Q: What is the target, and where does the binder sit on it?

A: It is the ER membrane protein complex subunit 8/9 homolog from Arabidopsis thaliana. The site is a largely hydrophobic surface formed by helices, a strand and nearby loops, with polar and acidic residues around it.

Q: The target sequence is: MGMGSNGELKYEISQNAYIKLVLHSLRHKTAAVNGVLVGRISPKDDGVVEISDSVPLFHSNLALLPPLEISLIMIEEHYVAQGLSIVGYFHANERFDDVELCGVAKNIGDHISRYFPQAPILLLNNKKLEALSKGKERSPVMQLCVKDASKNWRVVGADGGSKLLLKEPSANVVLSDYISSEKWKDVTDVDDHLDDVTKDWLNPGLFN

The starting design, an 82-residue helical minibinder, is: MKSEIFKLVLEGDLEEIPYQLMRQGFSFGQLDLFFKLVKLVHELALETDGKESERLRRETDEVLQRIVNDPRLKKFFKELIQ

Backbone model:
């Protein structure tokens, strides 16, 4: 079973979309976190999915579909006027050494793929994140997972970095600086917002 | 009325409700009350620890009370559960 129809796609992620998701995971070191990817199919190349924003979602009970569905509806409403939609899912496992694409992430990915068939799952890779802190990582610090022709989620292998590209080449330098300055303390997700409505889970001022 | 809203949120098809609230011009704060209720009700349904269940019940009741105290939300849910 080789790569399916989504295995030929390229995914370009903006610096801010990328960094926001990684900082979200760092805010909640002892919990799994999730988020969604916002973007569009490139108008110039339908083999490219552009990921231009991301939205942190949950750091507790993140397997619950009803609150997830409400968040997806609100995000869709917010982005539709900009010509953007939900194009994927981000997941970070609770444990540092857990490199597995878990059933929860597959279930949510399946849900999003009904709306956007090209949707990937980006799974945080803690070893790449650790290597980045040592200046040894040039690629995005997440694994790209795609649905194959058999509708199974597959991790694109170690060389799959050619299919997930950082739009800005300096993104890992900027991320490293934000980690050093503890910028992750400023990230808001849906759980934070529901406890304090003055916190905006779209994080509009995060990178100012 | 609170128990009827609770049952709707636990057991009902919730996908149309956010669209209806947005179309009818409810504020973000009113939509947030509904969103918070959805999260709390489903967390409560999963919870097995007695102290945590009691906390979730109290928070859920507080949100339900805020919904029924809001005249527009009260009217909306009254019509929906009939």
């Amino acid at each position: 079973m080789g790569m399916g129809s989504n295995g030929e796609l390229k995914y370009e992620i903006s610096q801010n979309a990328y960094i926001k998701l990684v900082l979200h995971s760092l805010r909640h070191k002892t919990a799994a976190v999730n988020g969604v990817l916002v973007g569009r199919i490139s108008p110039k190349d339908d083999g490219v999915v552009e990921i231009s924003d991301s939205v942190p979602l949950f750091h507790s009970n993140l397997a619950l579909l009803p609150p997830l569905e409400i968040s997806l509806i609100m995000i869709e409403e917010h982005y539709v006027a900009q010509g953007l939609s939900i194009v994927g899912y981000f997941h970070a496992n609770e444990r540092f050494d857990d490199v597995e694409l878990c059933g929860v992430a597959k279930n949510i990915g399946d849900h999003i793929s009904r709306y956007f068939p090209q949707a990937p799952i980006l799974l945080l890779n803690n070893k790449k994140l650790e290597a980045l802190s040592k200046g040894k990582e040039r690629s995005p610090v997440m694994q790209l997972c795609v649905k194959d022709a058999s509708k199974n989620w597959r991790v694109v292998g170690a060389d799959g970095g050619s299919k997930l590209l950082l739009k800005e080449p300096s993104a890992n330098v900027v991320l490293s600086d934000y980690i050093s300055s503890e910028k992750w303390k400023d990230v808001t997700d849906v759980d934070d917002h529901l406890d304090d409505v003055t916190k905006d889970w779209l994080n509009p001022g995060l990178f100012n | 009325m609170k128990s009827e809203i609770f049952k709707l949120v636990l057991e009902g098809d919730l996908e149309e409700i956010p669209y209806q609230l947005m179309r009818q011009g409810f504020s973000f704060g009113q939509l947030d009350l509904f969103f918070k209720l959805v999260k709390l009700v489903h967390e409560l349904a999963l919870e097995t620890d007695g102290k945590e269940s009691e906390r979730l019940r109290r928070e859920t009741d507080e949100v339900l009370q805020r919904i029924v105290n809001d005249p527009r939300l009260k009217k909306f849910f009254k019509e929906l559960i009939q």

How are its variants judged?

A: Each trial is compared with the baseline, the best design so far. All structures and outcomes come from computation, and none from laboratory measurement.

Q: The first trial is G50K, in binder helix 4. What does it do?

A: G50 has no consistent contact with the target, and the substitution is predicted to be neutral. Lysine finds no steady partner either, which probably explains the result. The starting design remains the baseline.

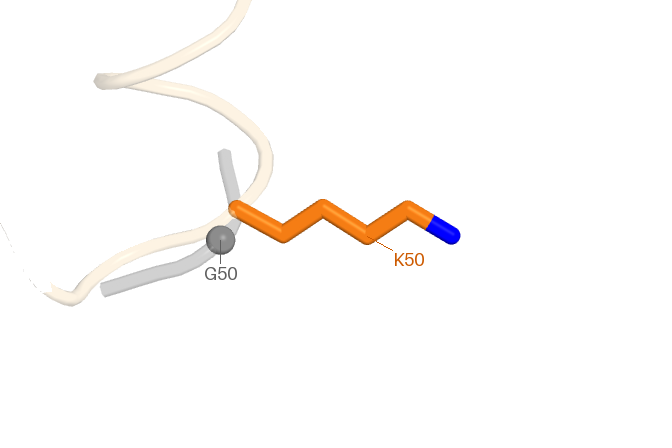
G50K, with no target residue near enough to draw; close-ups show the old side chain in gray, the new one in orange and target residues in blue. Here and below, any dashes link polar atoms that lie close in one sampled model; the discussion ignores those that don't recur across predictions.

Q: What about P18I, in helix 2?

A: P18 rests against target I70 and I73. The predicted effect is negative. Isoleucine touches the same residues, while binder K39 loses a hydrogen bond to the backbone of target S60, but the contacts offer no clear explanation.

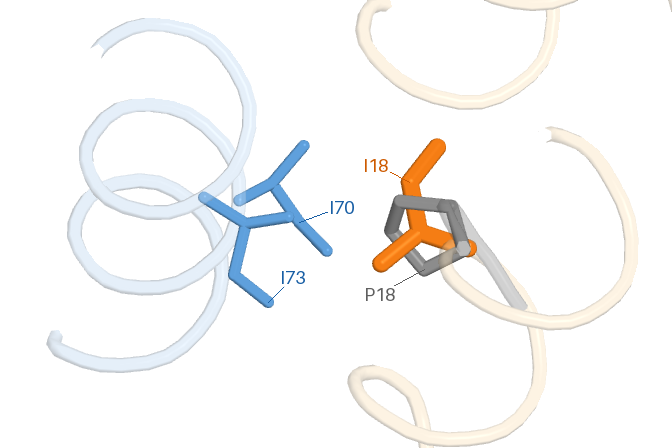
P18I beside target I70 and I73.

Q: How does K39L fare in helix 3?

A: K39 lies along target F58, P67 and L194, hydrogen bonds to the side chain and backbone of S60, and forms a salt bridge with D191. Leucine scores far below the baseline. It retains only the contacts with P67 and L194, suggesting that lysine's reach and charged tip matter greatly.

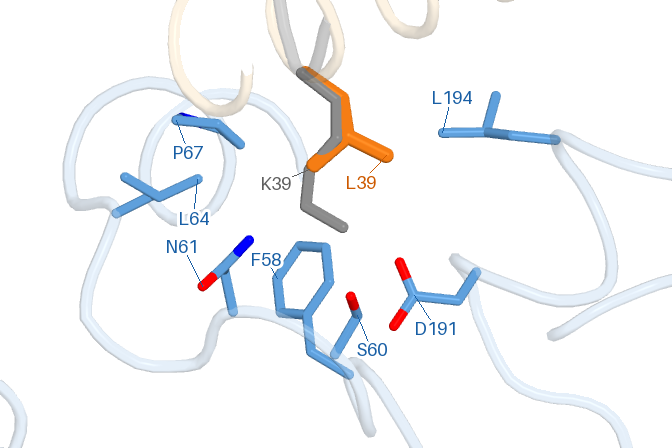
K39L among target F58, S60, P67, D191 and L194.

Q: And K39Y?

A: This replaces the same lysine, with its links to target S60 and D191, and is predicted to be strongly deleterious. The binder cannot be placed reliably, so its new contacts are unknown. Losing the positive charge is a plausible cause shared with leucine.

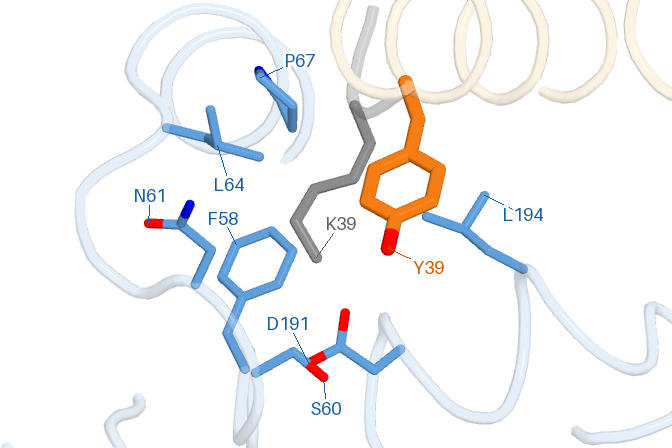
K39Y with target F58, S60, P67, D191 and L194.

Q: What happens with P18F?

A: The proline touches target I70 and I73, and replacing it with phenylalanine is computed to be favorable. The ring keeps those contacts and extends to target M74, which isoleucine does not, so it probably covers the hydrophobic patch more fully. P18F joins the baseline.

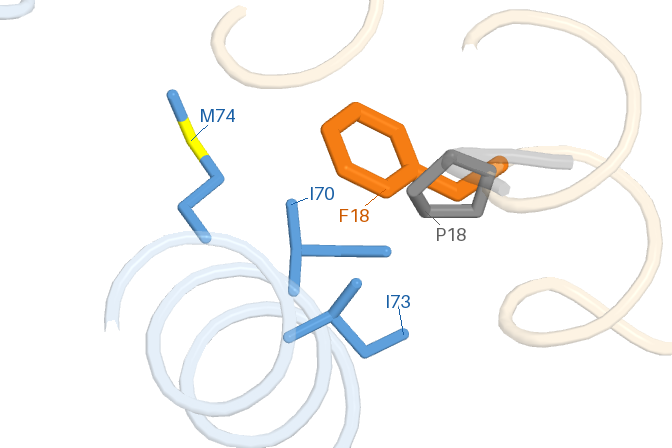
P18F against target I70, I73 and M74.

Q: What does F35W do in helix 3?

A: F35 nestles among target P67, I70, S71, M74, V190 and L194. Tryptophan is expected to reduce affinity. It reaches target W201 and hydrogen bonds to the P67 backbone, but binder K39 and H42 lose some contacts. The larger ring may push its neighbors out of position.

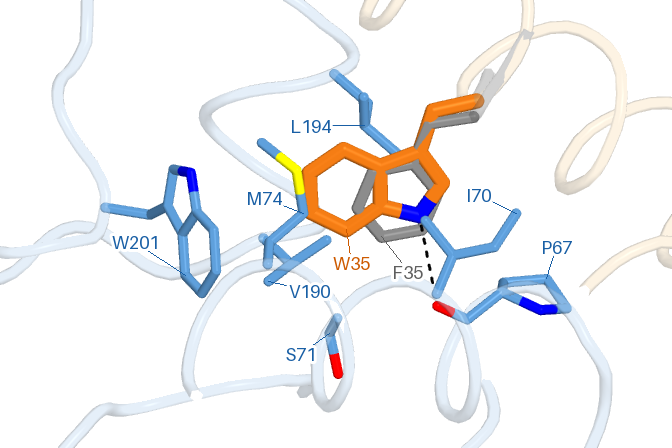
F35W among target P67, I70, S71, M74, V190, L194 and W201.

Q: And F35L, at the same position?

A: Phenylalanine occupies that mostly nonpolar pocket, and the predicted effect of leucine is probably negative. It still meets target P67, I70 and L194 but no longer reaches S71, M74 or V190, so it may leave the pocket underfilled.

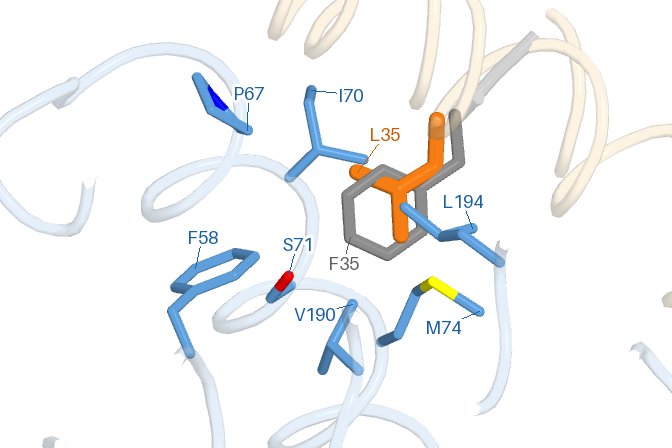
F35L with target P67, I70, S71, M74, V190 and L194.

Q: Next door is K36Y. How does it compare?

A: K36 leans on target L194 and hydrogen bonds to its backbone. The substitution is computed to be unfavorable. Tyrosine preserves the packing without the bond, and binder K39 also loses its bond to the target S60 backbone. Those polar losses may account for the result.

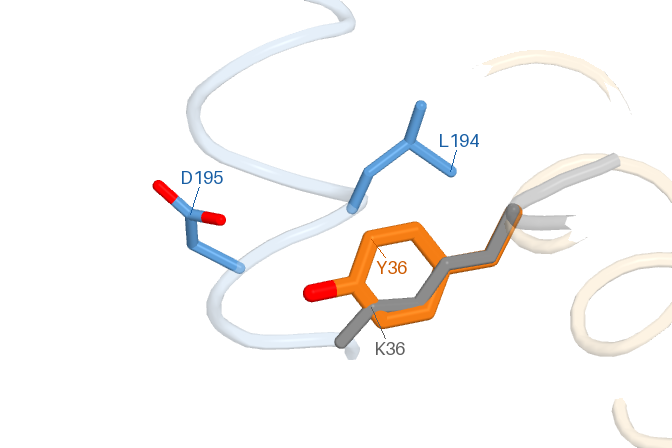
K36Y near target L194 and D195.

Q: What about H42M, farther along helix 3?

A: H42 sits against target L64 and P66. Methionine is predicted to be deleterious, though with some doubt. It touches the same residues, so the cause is unclear; perhaps a flexible chain fits less well than a compact ring.

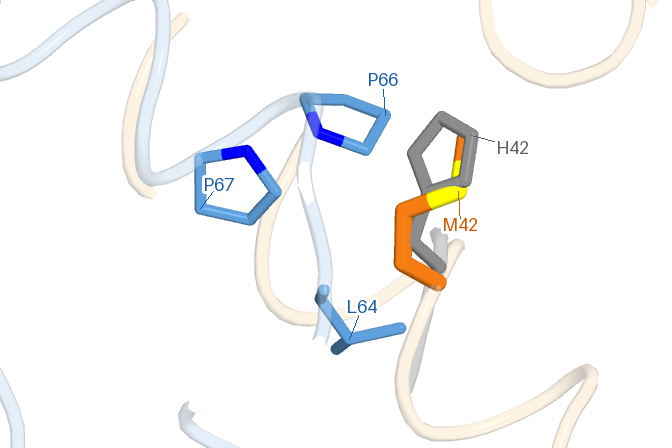
H42M beside target L64, P66 and P67.

Q: How does H42Y turn out?

A: Again the histidine's partners are target L64 and P66, and the variant scores below the baseline. Tyrosine keeps both, while binder E43 comes close to the like-charged target D191. Repulsion could contribute, and a ring alone does not seem sufficient here.

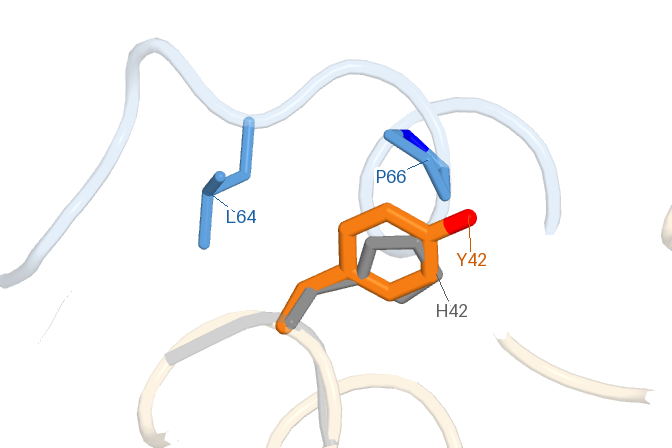
H42Y beside target L64 and P66.

Q: What is the effect of E43M?

A: E43, in helix 3, touches and hydrogen bonds to N61 in a target loop. The substitution is predicted to be neutral and is not kept. Methionine maintains the contact without the bond, suggesting that this bond adds little on balance.

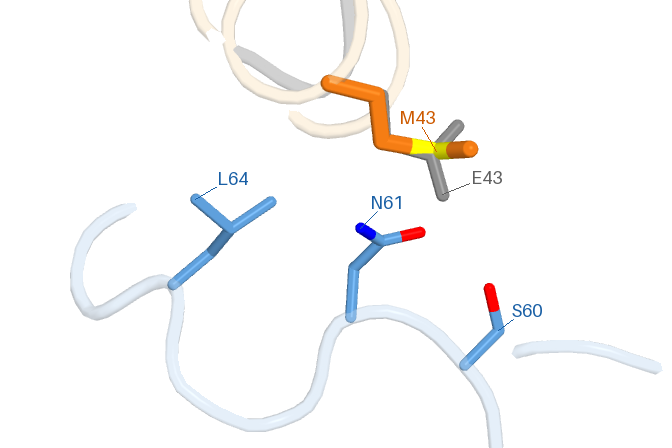
E43M near target S60, N61 and L64.

Q: And D32A, earlier in that helix?

A: D32 lies against target H193 and hydrogen bonds to it. Alanine scores about level with the baseline, so aspartate stays. Alanine only grazes target H193, L194 and V197, while binder K36 trades its bond to the L194 backbone for a salt bridge with target D195, which may compensate.

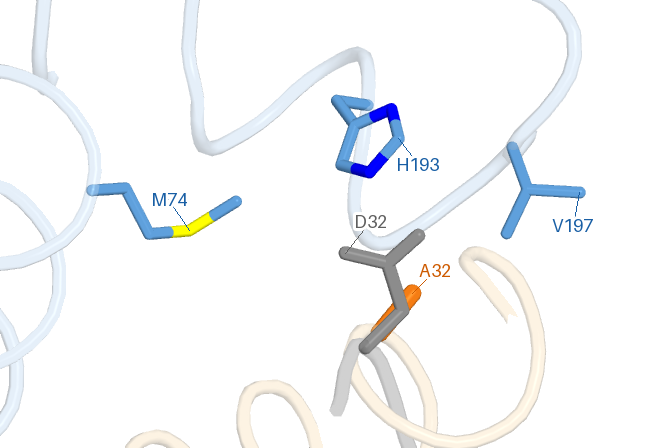
D32A with target M74, H193 and V197.

Q: Back in helix 2, what does Y19R do?

A: Y19 rests on target I73. Arginine is expected to enhance affinity. It preserves that contact and adds a salt bridge with target E76, probably because its long chain can cross a nonpolar surface and deliver a charge to the acidic rim. Y19R is carried forward with P18F.

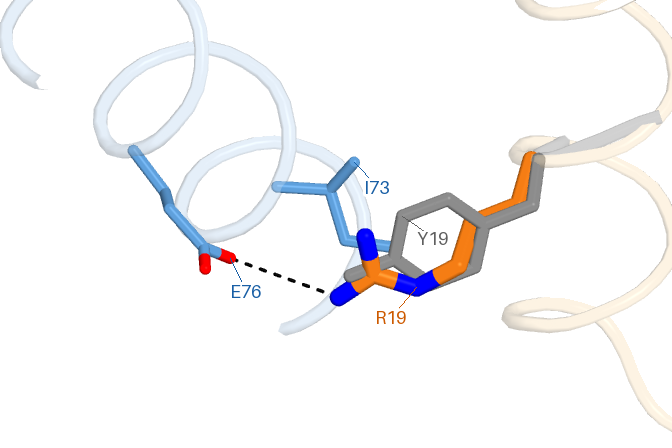
Y19R beside target I73 and E76.

Q: What about F18Y on that baseline?

A: F18 covers target I70, I73 and M74, and the predicted effect of tyrosine is negative. Its partners are unchanged, so the contacts do not explain this. One possibility is that the added hydroxyl gives up water without finding a hydrogen bond on the hydrophobic patch.

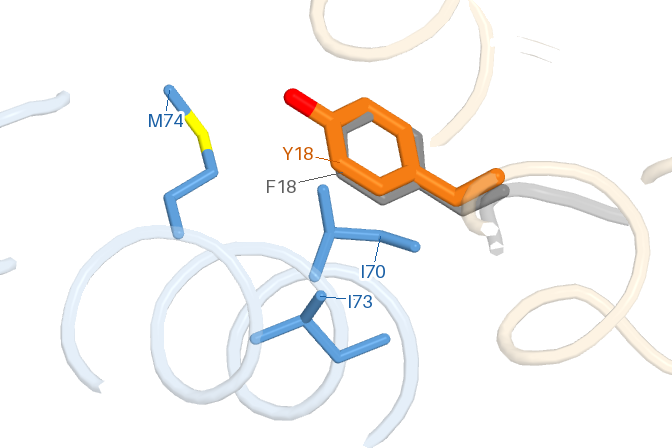
F18Y against target I70, I73 and M74.

Q: How does L14S fare, also in helix 2?

A: L14 only brushes target P66 and I70. Serine scores slightly above the baseline and is kept. It makes marginal contact with I70, and binder V38 now settles against that target residue. A smaller side chain at the edge may let the surfaces sit closer.

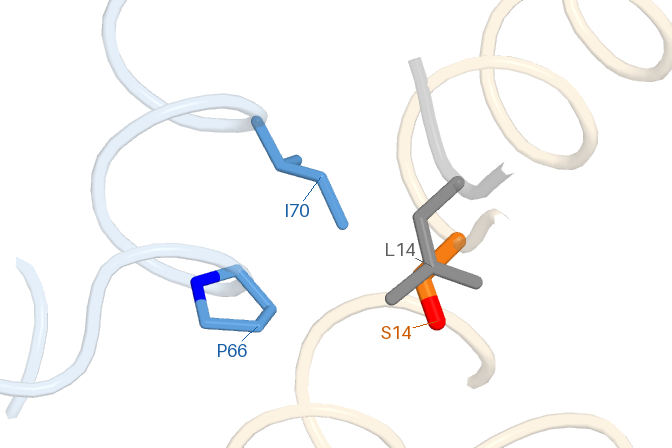
L14S near target P66 and I70.

Q: What happens with F28K, in helix 3?

A: F28 has no stable target partner in the baseline. The computed effect is negligible, and the substitution is not adopted. Lysine just skims target H193, so the position seems peripheral.

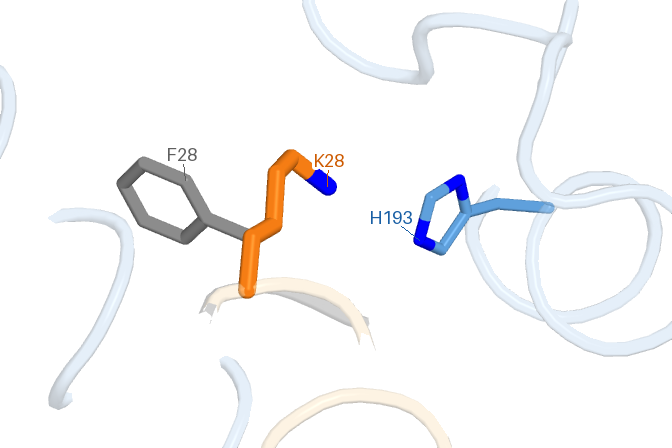
F28K near target H193.

Q: And L46V, toward the other end of that helix?

A: L46 touches target L64. Valine is predicted to be neutral, leaving the baseline unchanged. It still reaches L64, which may be enough here, although binder K39 and E43 lose hydrogen bonds to the side chain of target S60.

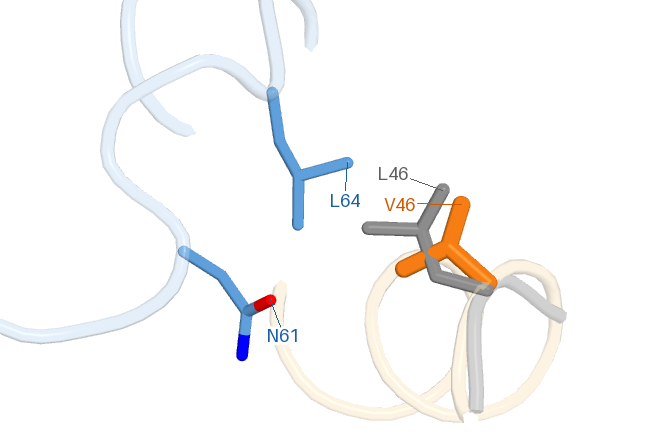
L46V beside target N61 and L64.

Q: How does D32T compare?

A: In the current baseline, D32 hydrogen bonds to target H193 and contacts both it and V197. Threonine scores about the same and is not carried forward. It retains only the V197 contact, which suggests, as alanine does, that the bond to H193 is dispensable.

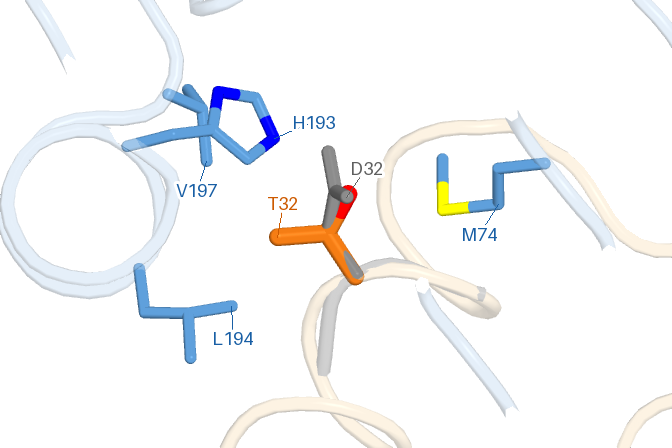
D32T with target M74, H193, L194 and V197.

Q: What does F35H do?

A: F35 is still enclosed by target P67, I70, S71, M74, V190 and L194. Histidine is computed to be highly unfavorable. No dependable model of the complex emerges, so new contacts cannot be assigned. A smaller, polar ring probably suits this hydrophobic pocket poorly.

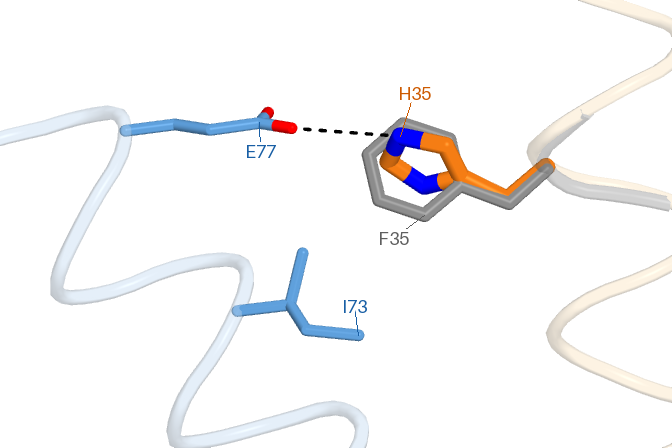
F35H, with the old binder laid onto the new pose and target I73 and E77 drawn.

Q: Which design is best overall?

A: The one carrying L14S/P18F/Y19R, which scores far above the start and has a confidently predicted interface. Its sequence is: MKSEIFKLVLEGDSEEIFRQLMRQGFSFGQLDLFFKLVKLVHELALETDGKESERLRRETDEVLQRIVNDPRLKKFFKELIQ

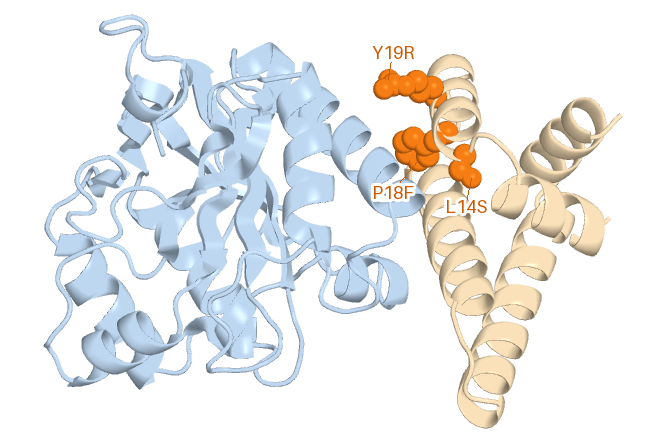
The final complex, with the target in pale blue, the binder in pale orange and the L14S/P18F/Y19R side chains as orange spheres.

Q: So what does this target want from a binder?

A: The predictions favor a hydrophobic center with positive charges beside it. On binder helix 3, they favor phenylalanine at position 35 to fill the pocket and lysine at 39 to reach target S60 and D191. Binder K36, bonded to the target backbone, and the compact H42 ring appear to support them.

On binder helix 2, they favor phenylalanine at 18, spanning target I70, I73 and M74, and arginine at 19, although its salt bridge to target E76 is absent from the final model. Serine at 14 is slightly preferred to leucine. Binder positions 28, 32, 43, 46 and 50 tolerate the substitutions tried.

The predictions argue most strongly against replacing binder K39 with leucine or tyrosine, or F35 with histidine. They also disfavor tryptophan at 35, isoleucine at 18, tyrosine at 18, 36 or 42, and probably leucine at 35 and methionine at 42. Extra bulk appears to help only where its shape and polarity match the target surface.